Shaping a minibinder against a class I SAM-dependent methyltransferase

The starting design is a 94-residue minibinder whose four helices meet a mostly helical, largely hydrophobic patch on a class I SAM-dependent methyltransferase from Gammaproteobacteria. All structures and binding changes described here are computed predictions, not laboratory observations.

The target sequence, possibly one domain of the protein: MVGTEIDIDQMNEKTPYSGSENLEIMKEAVNYNRFLRYLVAKHATNRSKILDFGAGIGTFSDSVPIPIDRISCVEPDQVARTTLAERGYTVFESAGQLTRSTYSYVFSLNVLEHIEDHEAVVAQLYEAIEPGGRIYLYLPAFNHIRTSMDDLVGHHRRYTRSQLIVLVSQAGFTHEDSGYTDFLGYFATWMIKLMEKLQRQPTGVVNKRLLIAYDRFAFPVSQVLSLIFKRVVGKNVYIVARK

The starting binder: DKDKDKDKDGKDIKKLTYNFLLSVKKLFEGDENKDPEEQKEKLKENAFKLAKLNGLDEKQVDKQVDKIVESKDKDKDERKDFIDFLEIILAALK

Computed backbone of the complex, before any changes:
């Protein structure tokens, strides 16, 4: 999945690290990507029609255990849409193009924080979901751990659990489950913010060695702590809600 | 009496989190003189004590601890980077 927490919108011949380089480095986050695939698939069982909102090239739609012709994708990037169409997905540019009451399950990973009018988009997704259908959102948590990377990749906001509950409830959803994930990631991001304040770290560059070390060793430990501190803090927040 | 219970729960959570993370650090540092199964069982014990305060299923914690143990034998330099990170967290939890 193309992460919204990395610089993916720039290629620059004067910078050794570009948005596409950061995307390639994120592929090395094997445990994180496996966790996201698990989350997507967890709610996808026995669903008639599924939407991946902000699909990128379909990395996480691959985890959905239904025929590809029952999976739709929304993706504003034309190159990514061409890739999705070639793979057999039904593809749209925006949520405004979706037919009412069509999807039994909608999932969206690291997308909504890039959208200025996120309330309008959530309302459009609500209309596209059939009665009894579900939405799953996975997003960056807590504005107070915002770093320069958030600015660089165009994040309008980070979310609390309470803010997500209000957001989906105002659109008409009934909240079913929510919580924070990546407990240690909260503290690691806070440390990055502190280091940026002290002017010790270059902005917008993903350190490959630290990413891999975190994913390999810290993420499994963080998963134990996230089970325990689900309602307290984490680097990310999720919500499951029903129409 | 309720305020005292909340303060004790807060201290218990902090201490148990410290003990859990310390046992992760010790597992990853290794000790040629210690039984690897004993280190694994200590990690499970600390993880379960911490989870018990939150009413979590012991079986869920066991699965996640197994994933931590599986990571132990990965890249030595990257493991050292994680140990250094844990030292910072442990110092903050004192």
């Amino acid at each position: 999945m193309v992460g919204t927490e990395i610089d993916i919108d720039q290629m620059n011949e004067k910078t050794p690290y570009s948005g596409s380089e950061n995307l390639e480095i994120m592929k090395e986050a094997v445990n994180y990507n496996r966790f996201l695939r698990y989350l997507v698939a967890k709610h996808a069982t026995n669903r008639s029609k599924i939407l991946d909102f902000g699909a990128g090239i379909g990395t996480f739609s691959d985890s959905v255990p239904i025929p590809i012709d029952r999976i739709s994708c929304v993706e504003p990037d034309q190159v990514a849409r061409t890739t999705l169409a070639e793979r057999g997905y039904t593809v749209f540019e925006s949520a405004g193009q979706l037919t009412r009451s069509t999807y039994s399950y909608v999932f969206s990973l690291n997308v909504l924080e890039h959208i200025e009018d996120h309330e309008a988009v959530v309302a459009q997704l609500y209309e596209a979901i059939e009665p009894g259908g579900r939405i799953y959102l996975y997003l960056p948590a807590f504005n107070h751990i915002r770093t320069s990377m958030d600015d660089l990749v165009g994040h309008h906001r980070r979310y609390t659990r309470s803010q997500l509950i209000v957001l989906v409830s105002q659109a008409g959803f009934t909240h079913e489950d929510s919580g924070y994930t990546d407990f240690l990631g909260y503290f690691a991001t806070w440390m990055i913010k502190l280091m940026e304040k002290l002017q010790r770290q270059p902005t917008g560059v993903v350190n490959k060695r630290l990413l891999i070390a975190y994913d390999r060793f810290a993420f499994p430990v963080s998963q134990v702590l996230s089970l325990i501190f689900k309602r307290v803090v984490g680097k990310n927040v999720y919500i499951v809600a029903r129409k | 009496d309720k305020d005292k219970d909340k303060d004790k729960d807060g201290k218990d959570i902090k201490k148990l989190t410290y003990n859990f993370l310390l046992s992760v650090k010790k597992l990853f540092e290794g000790d040629e003189n210690k039984d690897p199964e004993e280190q694994k069982e200590k990690l499970k014990e600390n993880a379960f004590k911490l989870a018990k305060l939150n009413g979590l299923d012991e079986k869920q914690v066991d699965k996640q601890v197994d994933k931590i143990v599986e990571s132990k034998d990965k890249d030595k330099d990257e493991r050292k980077d994680f140990i250094d990170f844990l030292e910072i967290i442990l110092a903050a939890l004192k």

The binder's first helix sets Phe20 against target Val221, Val224 and Leu225, while its second reaches Ile228 and its third runs from Phe217 to Val224. Its fourth helix offers Glu78 and Asp81 to target Arg216 and Arg209, then lays Phe82, Phe85, Ile88 and Ile89 along a nonpolar stretch of the target. Each round is compared with the reference, the best design so far.

Problem 1. True or false: relative to the starting design, Q64L with R79I would favor binding.

Solution. False; the pair is predicted to disfavor binding strongly. In the reference, binder Gln64 on helix 3 meets target Val224, and Arg79 on helix 4 lies against target Phe217. The variant cannot be placed reliably, so its contacts offer no explanation and neither replacement can be singled out.

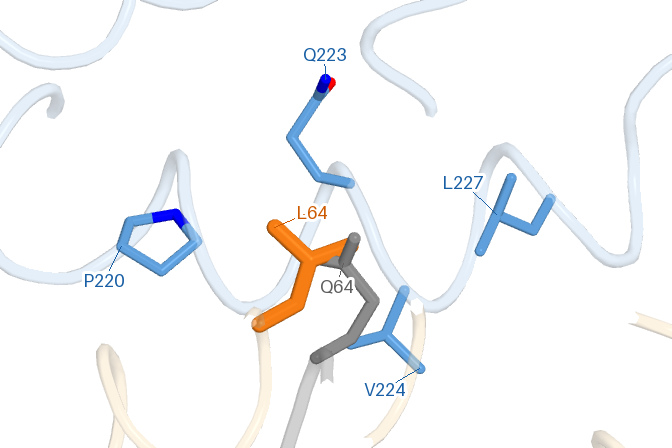
Q64L is shown with the old side chain in gray, the new one in orange, and target Pro220, Gln223, Val224 and Leu227 in blue. Only one of the repeated predictions is pictured each time, with dashes for its possible hydrogen bonds; the text follows the consensus of the predictions, so the two can differ.

Problem 2. Does the F20I, D77E variant bind the target more tightly than the reference does?

Solution. No, far less tightly, according to the prediction. Binder Phe20 covers target Val221, Val224 and Leu225, whereas Asp77 only grazes target Arg209. Isoleucine may be too small to stand in for the ring, but two residues change and no dependable arrangement emerges.

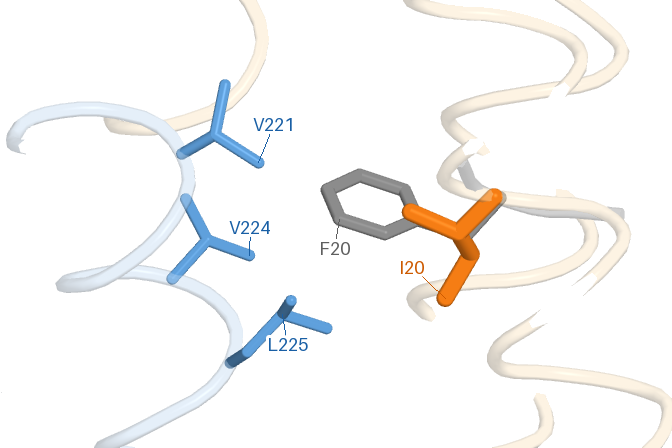
F20I is shown beside target Val221, Val224 and Leu225.

Problem 3. How would you characterize the impact of K74R on the bound state?

Solution. The modeled bound state is greatly destabilized. From a binder loop, Lys74 rests against target Arg216 and Phe217; arginine leaves the ring and only brushes Arg216. The charge is unchanged, which suggests that the broader guanidinium group fits poorly beside the target's arginine.

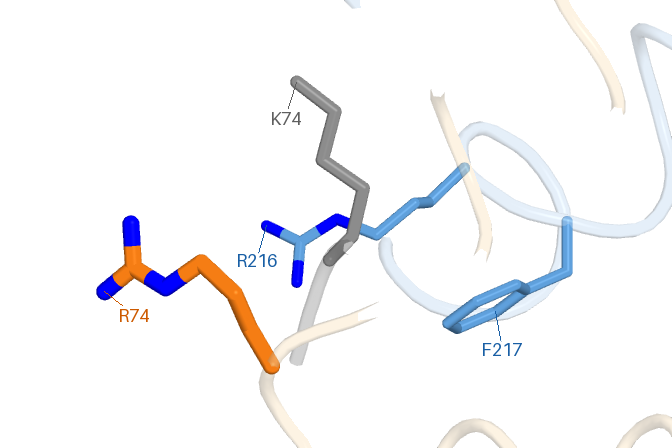
K74R is shown with target Arg216 and Phe217.

Problem 4. True or false: relative to the reference, F82L would favor binding.

Solution. False; computed binding is much weaker. Binder Phe82, on helix 4, sits against target Phe217, Ala218 and Val221, and with leucine the binder has no trustworthy placement. Leucine is hydrophobic too, so the site probably needs the size or flat face of the ring.

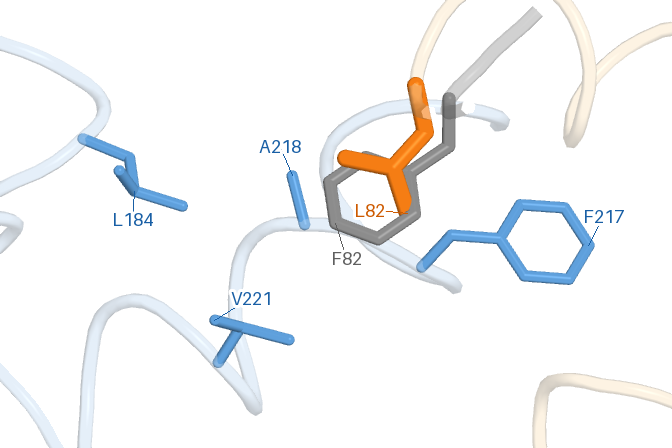
F82L is shown among target Leu184, Phe217, Ala218 and Val221.

Problem 5. Does the F20I, I89Y variant bind more tightly than the reference?

Solution. No, it is expected to bind far less tightly. Binder Ile89, on helix 4, ordinarily touches target Phe187 and Met191; where tyrosine would lie is uncertain, as is the whole complex. Both variants carrying F20I fare badly, which casts suspicion on losing Phe20, although that replacement is never tested alone.

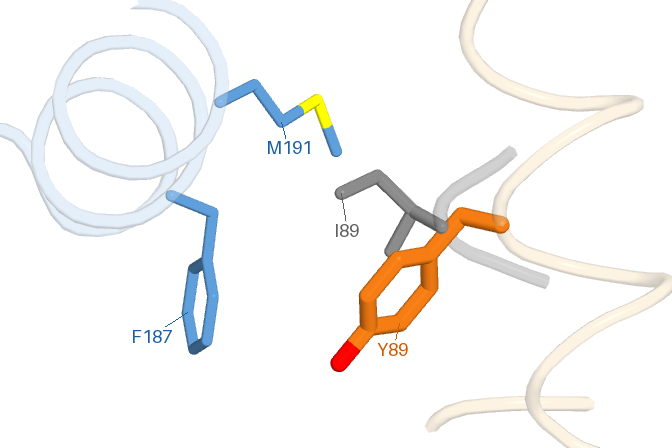
I89Y is shown near target Phe187 and Met191, with the variant laid onto the earlier design's pose.

Problem 6. What do E78W and D81W together do to the bound state?

Solution. They destabilize it in the model. On binder helix 4, Glu78 forms a salt bridge with target Arg216, and Asp81 another with Arg209. Both bridges disappear. Trp78 instead lies along target Arg209, Leu210, Ala213 and Phe217, and Trp81 along Leu210, Ala213 and Tyr214, while binder Arg79 leaves Phe217. The added nonpolar surface apparently fails to repay these losses. The starting design remains the reference.

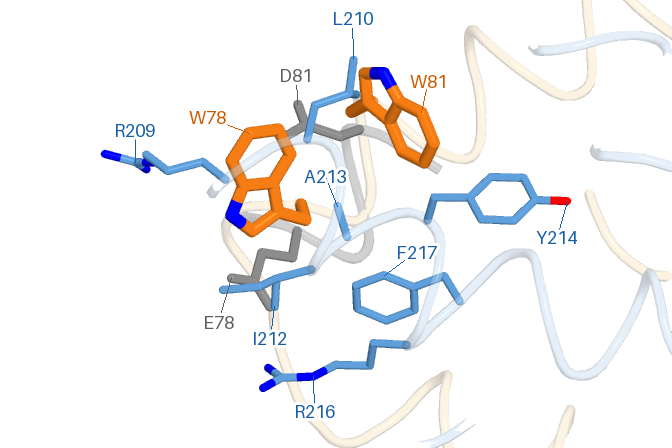
E78W and D81W are shown with target Arg209, Leu210, Ala213, Tyr214, Arg216 and Phe217.

Problem 7. True or false: relative to the reference, E78Y would favor binding.

Solution. True; predicted binding improves, and E78Y is carried forward. Tyr78 keeps the glutamate's contacts with target Ile212, Ala213 and Phe217, and also lies against Arg209 and Arg216. Binder Asp75 takes over the salt bridge to Arg216, although Arg79 loses target Phe217 and Phe82 loses target Val221. An aromatic ring seems to suit this spot when the target's arginines still have acidic partners, which may be the difference from the double tryptophan variant.

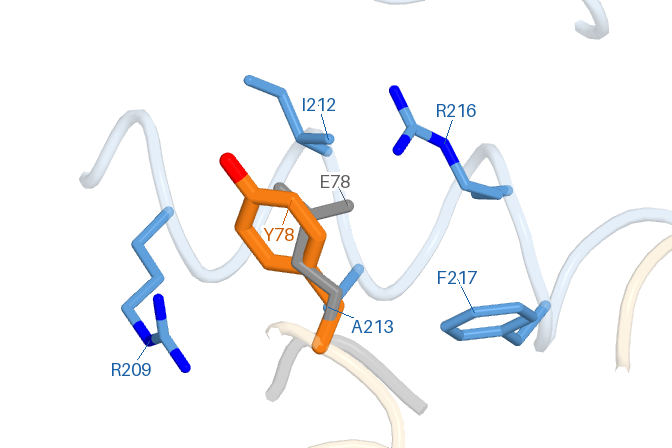
E78Y is shown with target Arg209, Ile212, Ala213, Arg216 and Phe217.

Problem 8. Does the L21Y, F28V variant hold the target more tightly than the reference does?

Solution. No, its predicted hold is far weaker. On binder helix 1, Leu21 meets target Leu225 and Phe28 meets target Phe217. Tyrosine might crowd the first site, or valine fall short of the second, but the modeled complex is too uncertain to decide.

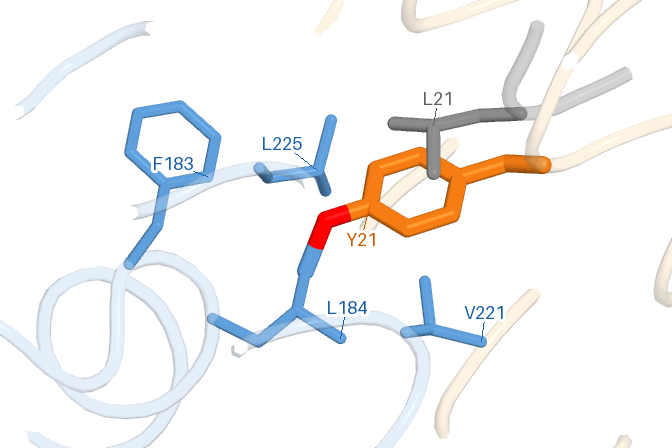
L21Y is shown near target Phe183, Leu184, Val221 and Leu225.

Problem 9. How would you characterize the impact of N54G with L56V on the bound state?

Solution. The computed bound state is stabilized, and both replacements join the reference. Binder Asn54, on helix 2, leans on target Ile228, which glycine scarcely reaches. In the following loop, Val56 keeps leucine's contacts with target Leu227 and Ile228. Elsewhere, binder Ser71, Asp81 and Ile89 ease away from target Phe217, Leu210 and Phe187, respectively. These contacts do not explain the gain; glycine may simply ease the turn out of the helix.

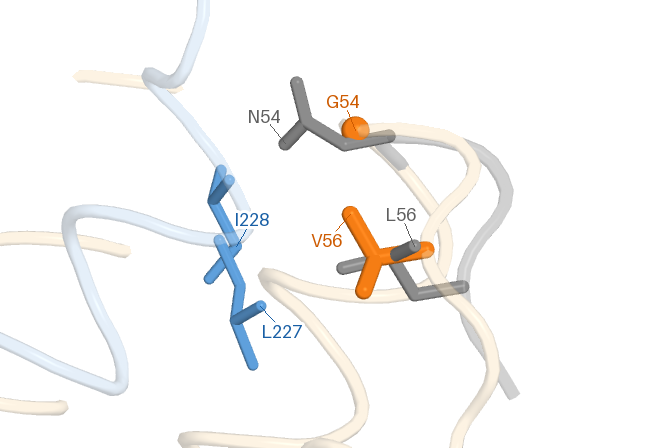
L56V and N54G are shown beside target Leu227 and Ile228.

Problem 10. True or false: S71Q with D77E would favor binding over the reference.

Solution. True; the model favors the pair, and both are kept. Binder Ser71, on helix 3, only skims the target, whereas the longer glutamine settles against target Arg216 and Phe217. Glu77 retains aspartate's backbone hydrogen bond to target Arg209, and binder Asp75 gains contact with Phe217. Fuller coverage of that ring is a plausible reason, though neither replacement is isolated.

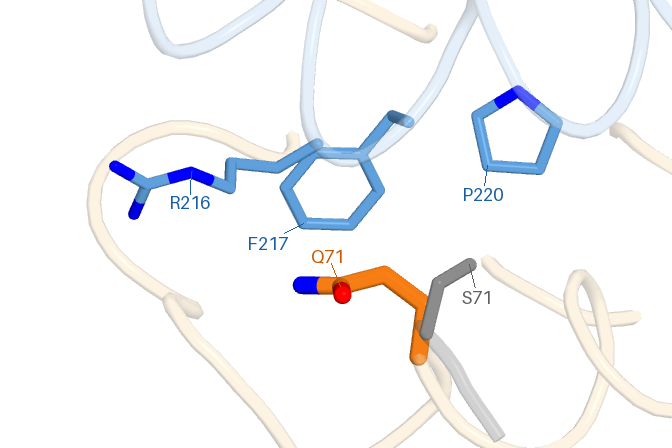
S71Q is shown with target Arg216, Phe217 and Pro220.

Problem 11. Does the Y78L, I89V variant bind more tightly than the reference?

Solution. No, it is predicted to bind less tightly. Binder Leu78 keeps tyrosine's target partners, Arg209, Ile212, Ala213 and Phe217. Val89 touches target Phe187 but, unlike isoleucine, misses Met191, and binder Asp75 loses Phe217. Both side chains shrink, so thinner packing at either end of helix 4 could be responsible.

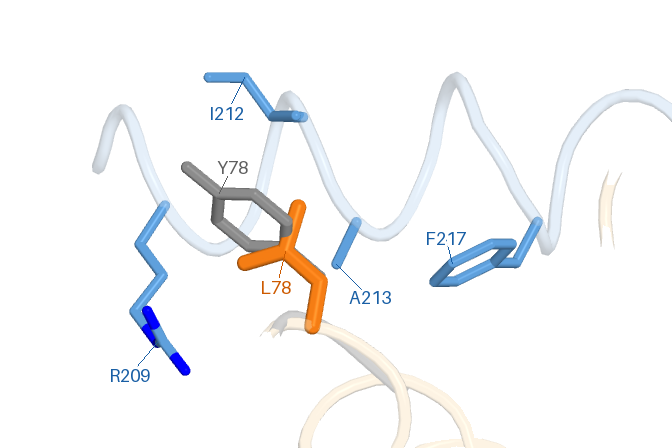
Y78L is shown with target Arg209, Ile212, Ala213 and Phe217.

Problem 12. How do Q64L and Q71E together affect the bound state?

Solution. Its predicted stability is essentially unaltered, and the reference stands. Binder Leu64 keeps glutamine's contacts with target Gln223 and Val224 and adds Leu227. Glu71 retains only faint contact with target Arg216 and Phe217, despite a charge that should suit arginine, and binder Asp75 loses Phe217. Binder Leu21 gains target Leu225, while Lys67 gains target Pro220 but nears the like charge of target Arg34. Gains and losses may cancel.

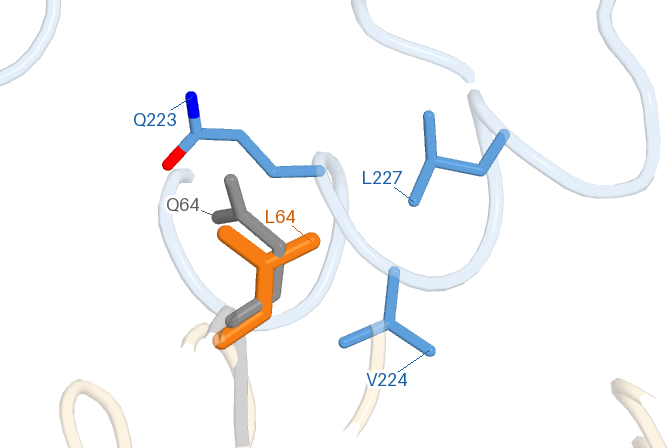
Q64L is shown with target Gln223, Val224 and Leu227.

Problem 13. True or false: relative to the reference, V24T with Q64L would favor binding.

Solution. False; computed binding is about the same, and neither is kept. Binder Leu64 again adds target Leu227, while on helix 1 the more polar Thr24 loosens valine's contact with target Val221. Q64L has now appeared in two neutral pairs, hinting that R79I drives the loss in the first round, albeit in a different background.

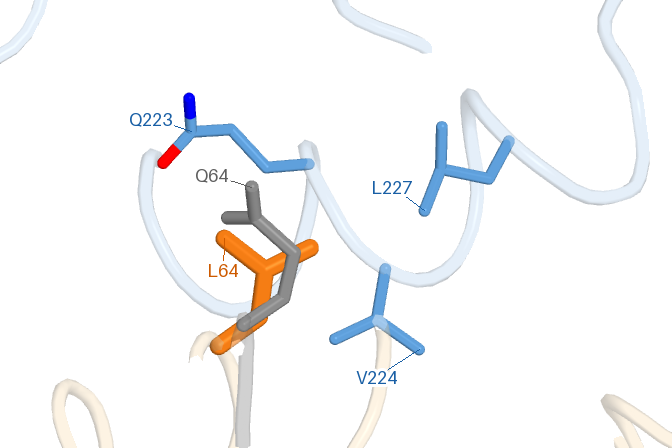
Q64L is shown alongside target Gln223, Val224 and Leu227.

Problem 14. Does the I13M, F85S variant bind more tightly than the reference?

Solution. No, less tightly in the model. Binder Phe85, on helix 4, spans target Leu184, Ala188, Met191, Tyr214 and Ala218; serine makes no lasting contact. Binder Ile88 and Ile89 also lose Met191, and Tyr78 loses target Phe217. In return, Met13 on helix 1 keeps target Phe229 and adds Ile228, while binder Asp75 and Phe82 gain packing against target Arg216 and Val221, respectively. Vacating the hydrophobic site under Phe85 seems the likelier cause, though the pairing leaves that unproven.

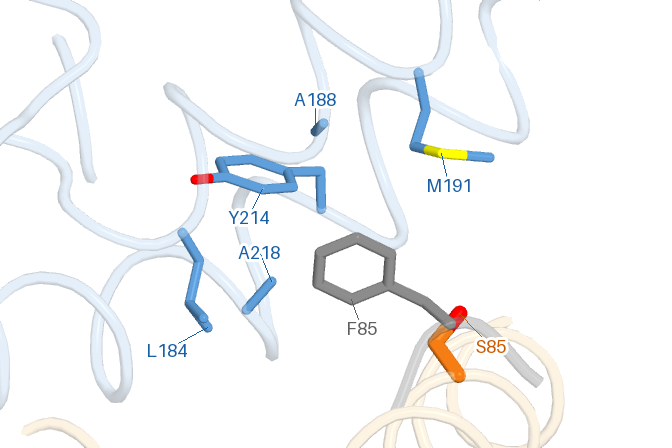
F85S is shown among target Leu184, Ala188, Met191, Tyr214 and Ala218.

Problem 15. How would you characterize the impact of I68W with D75W on the bound state?

Solution. It is predicted to be greatly destabilized, so the reference stands. On binder helix 3, Trp68 keeps isoleucine's contacts with target Pro220 and Val221 and adds a hydrogen bond to the backbone of Phe217. In the loop, Trp75 touches target Arg216 and Phe217 but cannot form aspartate's salt bridge. Binder Gln71 loses both of those residues, and Gln64 loses target Val224. The bulky rings plausibly displace useful neighbors while depriving Arg216 of its acidic partner.

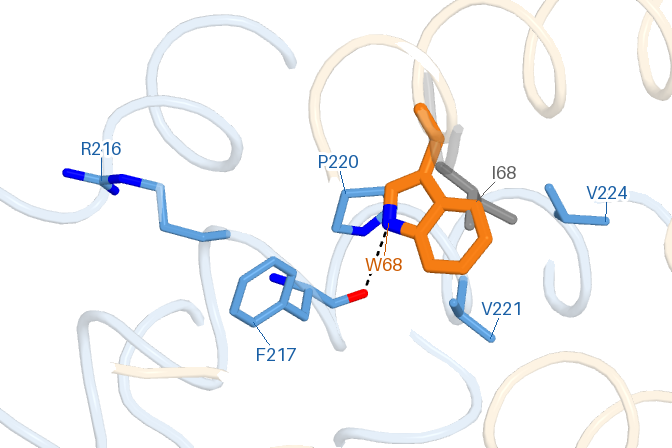
I68W is shown with target Arg216, Phe217, Pro220, Val221 and Val224.

The best design overall comes from round 10. It carries N54G, L56V, S71Q, D77E and E78Y, has a confidently modeled interface, and is predicted to bind far better than the start.

Its sequence: DKDKDKDKDGKDIKKLTYNFLLSVKKLFEGDENKDPEEQKEKLKENAFKLAKLGGVDEKQVDKQVDKIVEQKDKDKEYRKDFIDFLEIILAALK

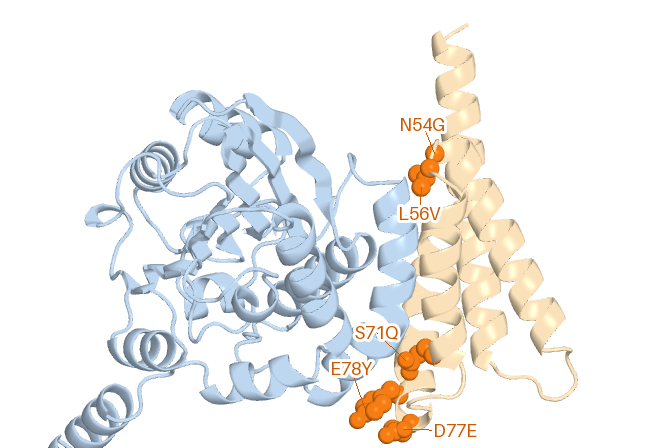
The whole final complex is shown with the target in pale blue, the binder in pale orange, and side chains that differ from the start as orange spheres.

What, then, does this target want? The predictions favor a hydrophobic binder face built on aromatic rings: Phe20 over target Val221, Val224 and Leu225, Phe82 against target Phe217 and Ala218, and Phe85 reaching from target Leu184 to Tyr214. Of these, only Phe82 is tested alone. Binder Phe28, Ile68 and Ile89 fill out the face, and the smaller pair Gly54 and Val56 does well near target Ile228.

Around target Arg209, Arg216 and Phe217, the predictions favor tyrosine at binder position 78 and, less certainly, glutamine at 71, with Asp75 and Asp81 pairing with the arginines and Arg79 left in place. They disfavor arginine at 74, variants that shrink the interface phenylalanines, and paired tryptophans that add bulk at the cost of salt bridges.